Mutations in an antibody Fv against a fish rhodanese domain

The target was a rhodanese domain-containing protein from Neopterygii, a group of ray-finned fishes, and the sequence used may be just one domain of it. The site centred on a methionine-glycine loop running into a helix that begins with two arginines, flanked by other charged side chains and the target's N-terminal segment.

Target sequence: MASTDNVITYDELKALLQKSSSLVIDVRNKEEVEKGAIPGTIHIPVHTVEAELNLDPAAFQAKYGVRKPALDAPDLIFHCQMGRRGGDATTKARGLGFQNARNYAGGYKEWSEKEGK

Starting Fv: VH: QVQLVQSGAEVKKPGASVKVSCKASGYTFTSYDMNWMRQAPGQGLEWMGWILTESGSATYADKFQGRVTFTLDTSISTAYMELSRLRSDDTAVYYCARADGDDGYELDYWGQGTLVTVSS VL: DVVMTQSPLSLPVTLGQPASISCRSSQSLASSTIKSFLHWYLQKPGQSPQLLIYLISKRASGVPDRFSGSGSGTDFTLKISRVEAEDVGVYYCMQSGPDSDTFGQGTKLEIK

Predicted complex (target, then binder):
């Protein structure tokens, strides 16, 4: 079976976006995000995500306007268009020690369909 | 025109390695991920894995984990598949195919196939 | 992993008659946790596979409208309304998910 302990559903993501402590990272490319994005997310393209998560906390805050997540942060979420890039980013984050990182595998495609966009 | 052109047929001895290339043209290489499949004589298609062309990260089917490596050279729009410690049952036609990540990961264009024969 | 099971594995058909191929997945492809997509490919004799139907029911470019796909959940069907000689080959269903692709065993369509 595909691992479900590092994947979240649409309903779980929608609930998490209401929490001020959550961080949801869109790993799509710039052109995709310009066409539409999940409100409340920050944008870090998949090819840069490992380097950006290695920034020290002050540099991360300066660049993204939010506090860099702790290694044990419970609500660190990555997503892409349909799940593959989000899964790649989640694996890389877990390799850096972000042990609770999860993938919204439904991605922007599922989000936009359920939101009526 | 989208085109995927693979390297030529290879004959290998057991225990050797083989590296198959897949050169893409007619589209932006990093916009579509690359999949590898194989087909043994008289058998069905078998998925070997993919490589995400944006990040260079590969995913391998469990059967091939530890024996296959996917790589990219984006400067020449080329993907590579290397299979090591070859056995006679690795004799197959190997295919690359690109996946449409905007729709459903369907494999919309395939290479012509590369026959790899493993015999002593 | 998702297992895809096709039936029949061999399908002899008279020219001009309909044909139907079934594909069943070991788990629902519409899962709220793991989403997968369903596609069909045709491999004509001596050729590479080619995309026939994607996202269950959408025809790939150049595919005649005598081909249609349907299904949901775990059960999917490819139909050919009137078989022509050029339709001979092996038909594969495939699921595409976030972690893997999985092919069915193939259905060999022949003119009898």

Residues are numbered sequentially along each chain, not by an antibody scheme, and antibody residues are marked VH or VL. Every structure here was computed, and every statement about binding was inferred from those models rather than measured.

In the starting model, VH Tyr105 lay against target Met82 and Arg84 and hydrogen-bonded to the backbone from Met82 to Arg84. Target Arg84 also met VH Trp50, VH Leu52, VL Gly97 and VL Asp101. VH Glu54 paired with target Arg85, while VH Ser55 and Ser57 hydrogen-bonded to target Asp88. The VL loops reached the target's N-terminus and Glu110. Each mutant was made from, and compared with, the working design, meaning the best one up to that point.

1. VH D103Y/VL I34L left predicted binding about the same. In CDR-H3, VH Tyr103 only grazed target Met82 and Lys109, as the aspartate had. In CDR-L1, VL Ile34 had rested on target Ala2, whereas leucine found no consistent partner. VH Tyr105 also lost its hydrogen bond to the target Gly83 backbone. These losses had no evident net cost, and the starting Fv remained the working design.

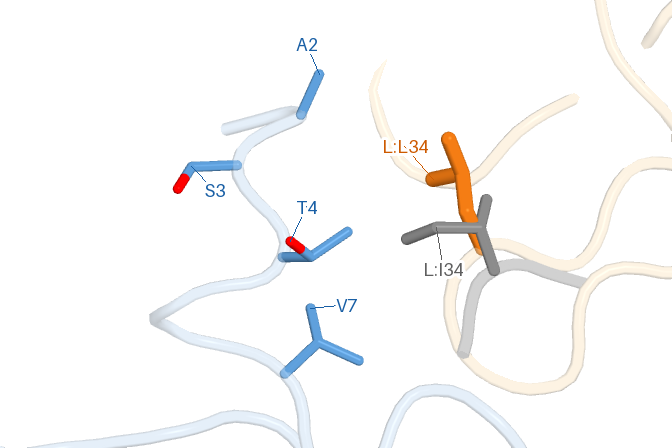
VL I34L, with the old side chain in gray, the new one in orange, and target Ala2, Ser3, Thr4 and Val7 in blue. Each close-up shows one of several predicted models, with close polar atoms joined by dashes; only those that persist from model to model count as bonds in the text.

2. VH Y105M made predicted binding far weaker. The CDR-H3 tyrosine had both covered target Met82 and Arg84 and bonded to the backbone there, and with methionine the complex could not be modelled with confidence. Methionine is hydrophobic but has neither a flat ring nor a hydroxyl, which suggested that hydrophobicity alone was insufficient. Tyrosine was kept.

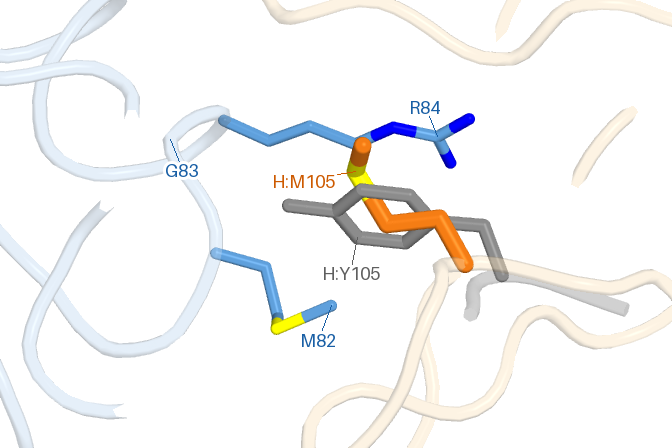
VH Y105M beside target Met82, Gly83 and Arg84.

3. With VH Y105L/VL Q27I, predicted affinity decreased sharply. Again no reliable binding arrangement emerged. VL Gln27 had made no lasting contact with the target, so the likelier cause was the loss of the tyrosine's hold on target Met82 to Arg84, although the pair did not separate the two effects. Neither mutation was retained.

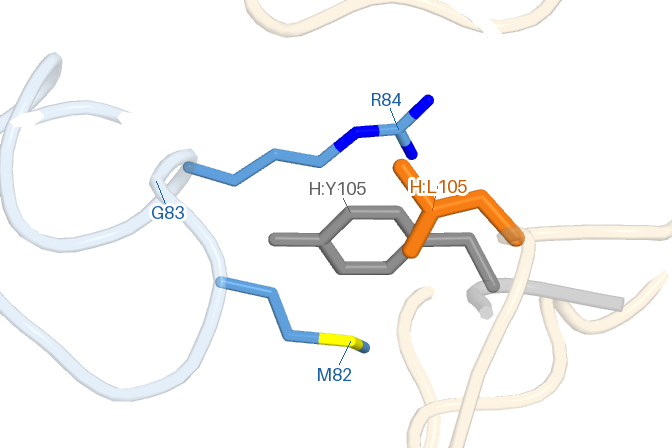
VH Y105L with target Met82, Gly83 and Arg84.

4. VH G101I/VL D99F was predicted to boost binding. VL Asp99 in CDR-L3 had touched target Ala2, and phenylalanine extended that contact to Val7, a nonpolar patch plausibly better suited to a ring than to a carboxylate. VH Gly101 had skimmed target Gln81 and Met82, and isoleucine added only glancing contact with Glu32 and Arg85. The gain could not be assigned to either mutation alone, and both entered the working design.

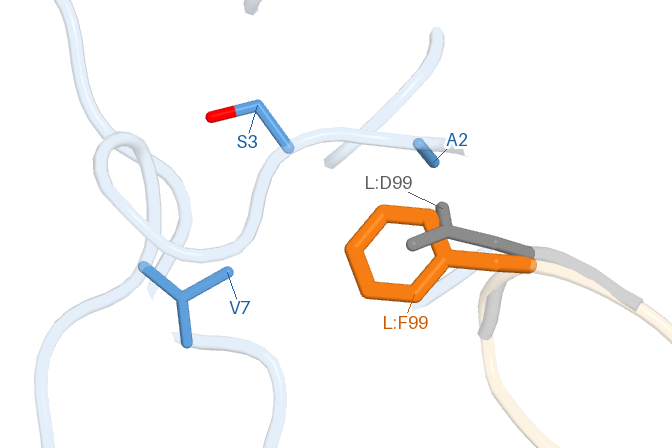
VL D99F beside target Ala2, Ser3 and Val7.

5. VH E54Y/D102R was predicted to diminish binding. VH Glu54 in CDR-H2 had touched target Val46 and formed a salt bridge with Arg85. Tyrosine gave up that bridge, spread over target Asn29, Pro45, Val46 and His47, and hydrogen-bonded to the histidine. VH Arg102 only brushed the target. Both original acids had sat close to target Glu32, yet relieving that repulsion was not enough. The lost bridge, or a new positive charge near target Arg85, may have outweighed it. The pair was dropped.

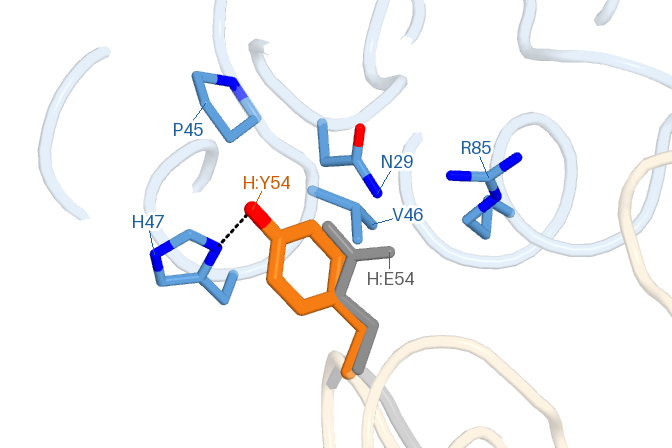
VH E54Y among target Asn29, Pro45, Val46, His47 and Arg85.

6. VH Y105Q was expected to reduce affinity severely. The tyrosine's contacts with target Met82 to Arg84 gave way to a model with no dependable placement of the Fv. Glutamine can form hydrogen bonds, but its flexible amide apparently could not substitute for a broad, rigid ring. The working design was unchanged.

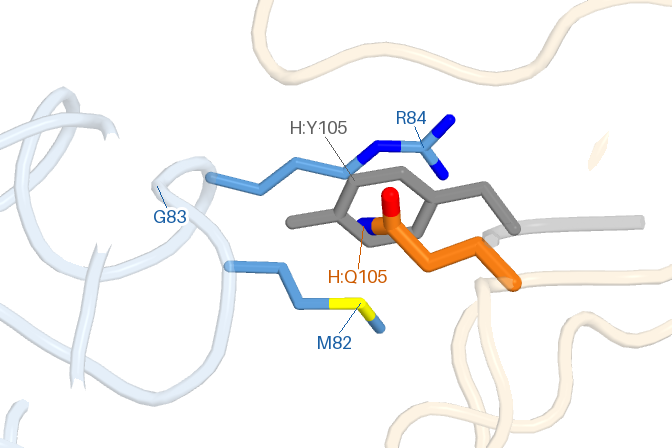
VH Y105Q next to target Met82, Gly83 and Arg84.

7. After VL S32G, predicted affinity was essentially unchanged. The CDR-L1 serine had only just reached target Thr9, and glycine made no persistent contact. This side chain at the rim seemed to contribute little, and serine stayed.

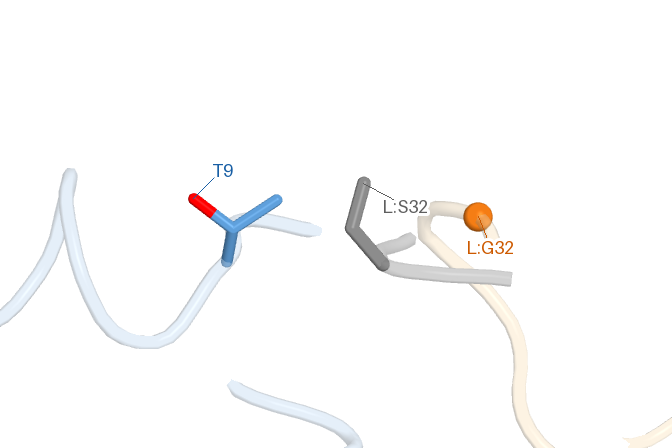
VL S32G near target Thr9.

8. VL G97N gave stronger predicted binding. Both glycine and asparagine made a backbone hydrogen bond to target Arg84, so the contacts did not explain the gain. Replacing a glycine restricts the main chain and might have steadied CDR-L3, but that was only a possibility. VL Asn97 was carried forward.

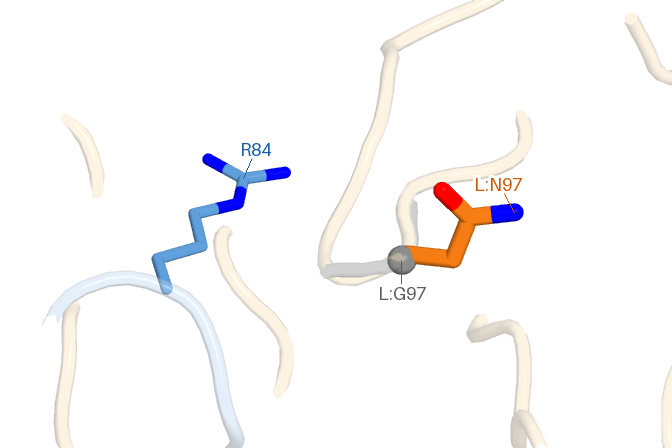
VL G97N beside target Arg84.

9. VH D103Y, this time on its own, decreased predicted affinity. Either side chain made only marginal contact with target Met82 and Lys109. Elsewhere, VH Leu52 lost its packing against target Arg85, while VL Phe99 gained contact with target Ser3. The same mutation had been neutral in mutant 1, with a companion mutation and an earlier background, so its cost may have depended on context. Aspartate was retained.

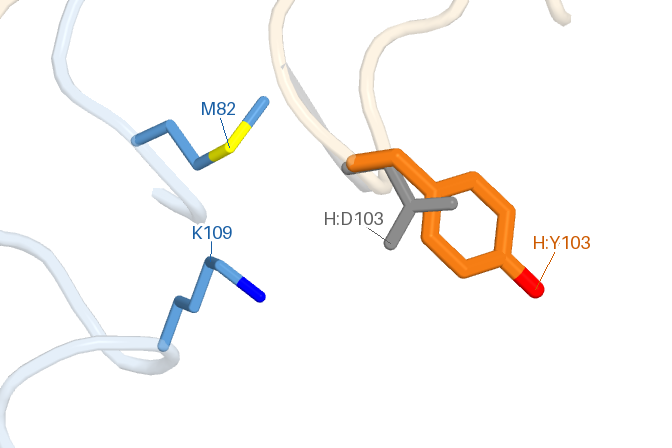
VH D103Y with target Met82 and Lys109.

10. With VH I101D, predicted affinity increased. Isoleucine had sat loosely by target Gln81, Met82 and Arg85, whereas aspartate formed a salt bridge with Arg85. VL Phe99 also picked up target Ser3. A carboxylate probably made better use of the nearby arginine than a hydrocarbon could, and VH Asp101 joined the working design.

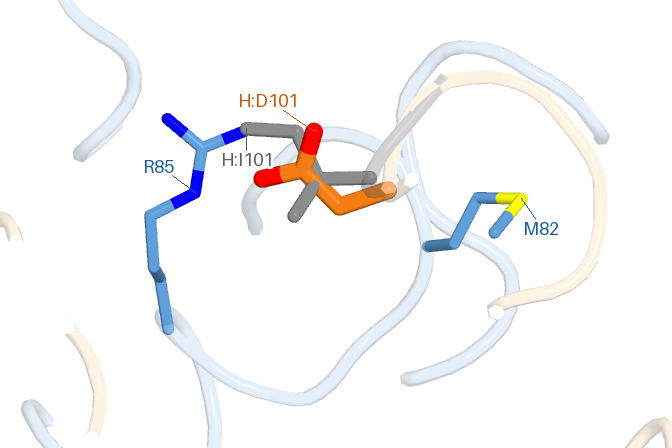
VH I101D beside target Met82 and Arg85.

11. VH Y105E was predicted to diminish binding greatly. Glutamate still lay against target Met82 and Arg84 and even formed a salt bridge with Arg84, but the tyrosine's backbone hydrogen bonds were gone. New contacts appeared from VH Asp103 and VL Phe37 to target Lys109, and from VL Phe99 to target Ala2. None of this seemed to compensate for losing the aromatic side chain, and the mutant was set aside.

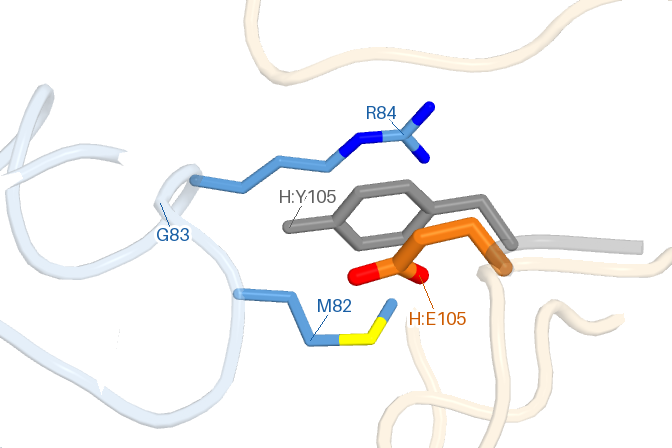
VH Y105E alongside target Met82, Gly83 and Arg84.

12. For VH S57I, predicted binding was much weaker. The CDR-H2 serine had hydrogen-bonded to target Asp88 and Lys92, a helical turn apart, and with isoleucine the docking became uncertain. A bulkier, branched side chain with no hydroxyl would be expected to forfeit those bonds and might crowd the charged pair. Serine was kept.

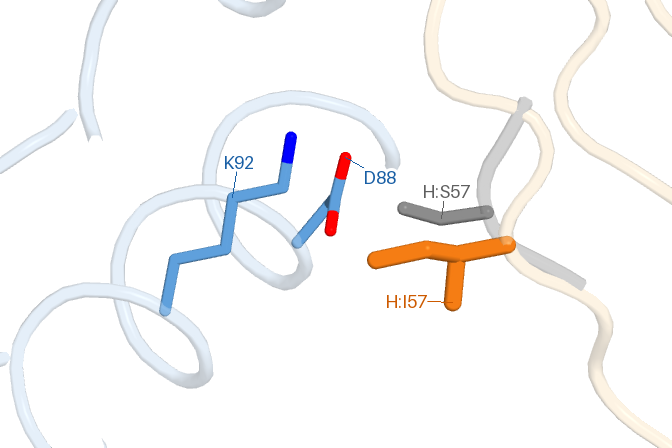
VH S57I with target Asp88 and Lys92.

13. VH D102Y made no appreciable difference to predicted affinity. Aspartate had placed a negative charge near target Glu32. Tyrosine instead hydrogen-bonded to that glutamate and lay against it and Gln81, while VL Phe99 gained contact with target Thr4. The contacts looked more favorable and did not explain the flat result. The mutation was not adopted.

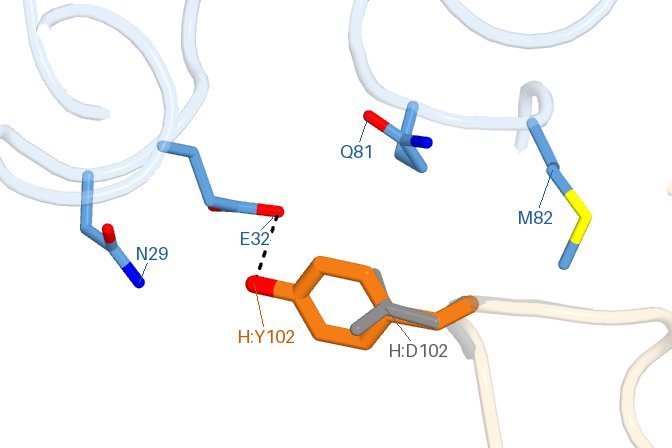
VH D102Y among target Asn29, Glu32, Gln81 and Met82.

14. With VH D102T, predicted binding held about level. Threonine removed the like charge near target Glu32 but made only faint contact with it and with Gln81, Met82 and Lys109. VL Phe99 gained target Ala2. Neutralizing this position was apparently insufficient by itself, and the working design stood.

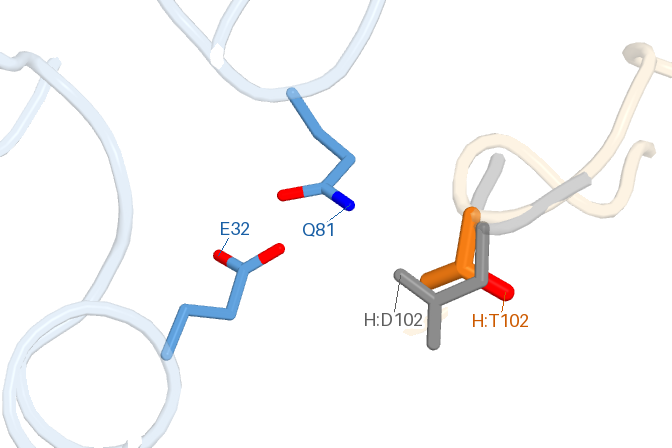
VH D102T near target Glu32 and Gln81.

15. VH D101V was expected to reduce affinity. Valine lost the salt bridge to target Arg85 and scarcely reached Gln81 and Met82, although VL Phe99 gained contact with target Ala2. Aspartate had now outperformed both isoleucine and valine, supporting the inference that charge pairing mattered here. It stayed in place.

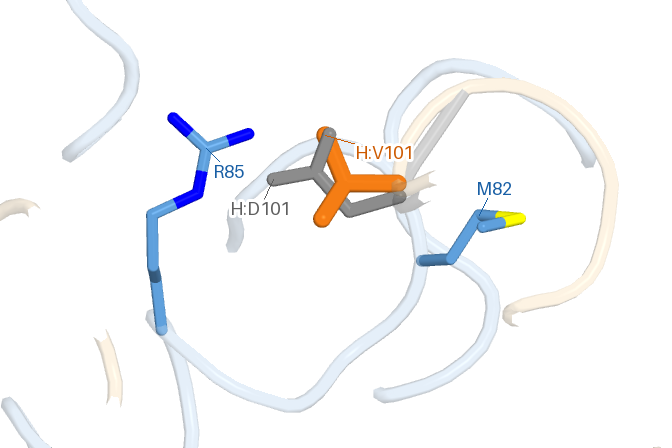
VH D101V next to target Met82 and Arg85.

16. VH D102Q was expected to enhance affinity. In place of an acid near target Glu32, glutamine offered a neutral amide that hydrogen-bonded to it, and the side chain rested against target Gln81. Its reach may have distinguished it from threonine. Tyrosine had made similar contacts without a gain, however, so the bond was not the whole explanation, and perhaps the slimmer glutamine fitted more easily. This mutant became the working design.

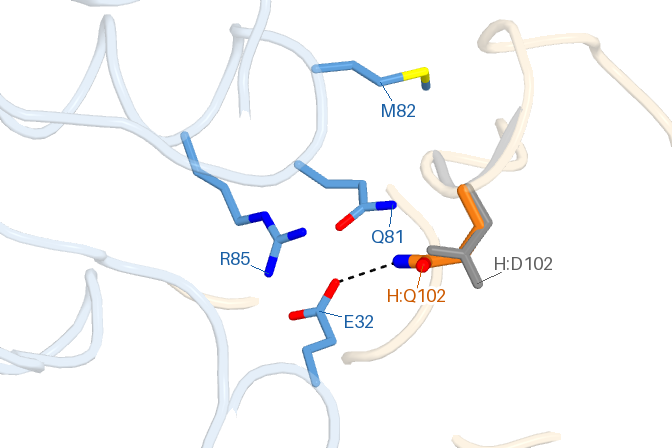
VH D102Q among target Glu32, Gln81, Met82 and Arg85.

17. VH Y105W/VL F99Q left predicted affinity roughly where it was. Tryptophan preserved the packing against target Met82 and Arg84 without the tyrosine's backbone hydrogen bonds. VL Gln99 exchanged packing on target Ser3 for a hydrogen bond to its backbone and contact with Ala2, and VH Glu54 gained packing against target Arg85. An aromatic ring may therefore be the main requirement at VH 105, although the VL mutation could have masked a cost. Neither was carried forward.

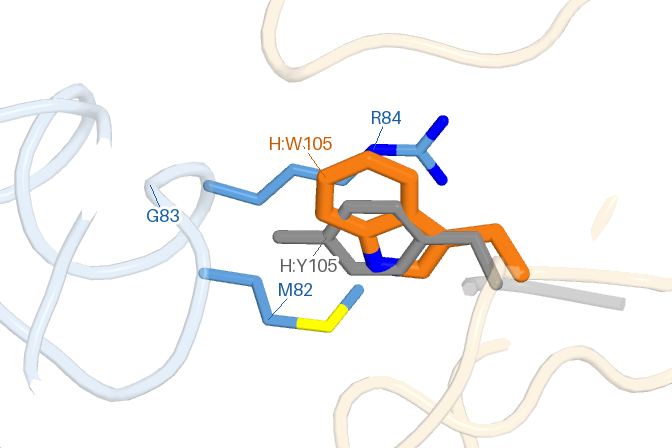
VH Y105W beside target Met82, Gly83 and Arg84.

The best design overall was mutant 16, which differed from the start by VH G101D/D102Q and VL G97N/D99F. Its predicted binding was far stronger than that of the starting Fv, and its interface was modelled with confidence.

Final Fv: VH: QVQLVQSGAEVKKPGASVKVSCKASGYTFTSYDMNWMRQAPGQGLEWMGWILTESGSATYADKFQGRVTFTLDTSISTAYMELSRLRSDDTAVYYCARADDQDGYELDYWGQGTLVTVSS VL: DVVMTQSPLSLPVTLGQPASISCRSSQSLASSTIKSFLHWYLQKPGQSPQLLIYLISKRASGVPDRFSGSGSGTDFTLKISRVEAEDVGVYYCMQSNPFSDTFGQGTKLEIK

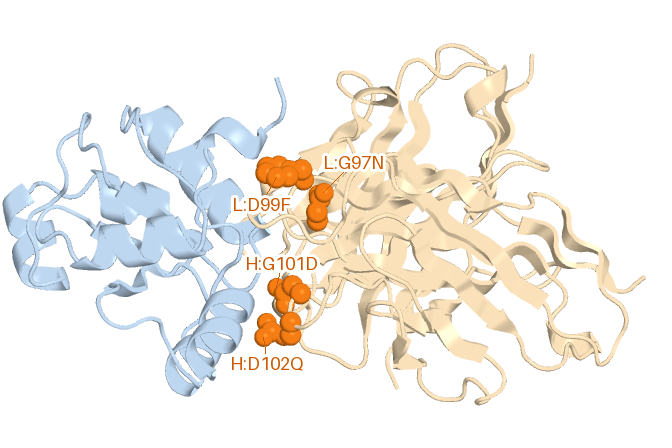
The whole final complex, with the target in pale blue, the Fv in pale orange, and side chains that differ from the start as orange spheres.

The predictions favored a binder built around target Met82 to Arg85, with an aromatic side chain at VH 105. Tyrosine was best supported, and tryptophan was tolerated in one paired mutant. They also favored a small hydroxyl-bearing serine at VH 57 for target Asp88 and Lys92, aspartate at VH 101 for target Arg85, and glutamine at VH 102 for target Glu32 and Gln81. Asparagine was preferred to glycine at VL 97, while the support for phenylalanine at VL 99 came only from a paired mutation. VH Trp50, VH Leu52 and VL Asp101 surrounded target Arg84, and VL Phe37 covered target Met82, though none of these was varied.

The models argued most strongly against nonaromatic replacements at VH 105 and isoleucine at VH 57. They also disfavored branched hydrophobic residues in place of VH Asp101, tyrosine alone at VH 103, and replacing the acids at VH 54 and 102 together with tyrosine and arginine. Additional contacts did not reliably mean stronger predicted binding, and the favored designs kept the central ring in place while matching the charges and hydrogen-bonding groups around it.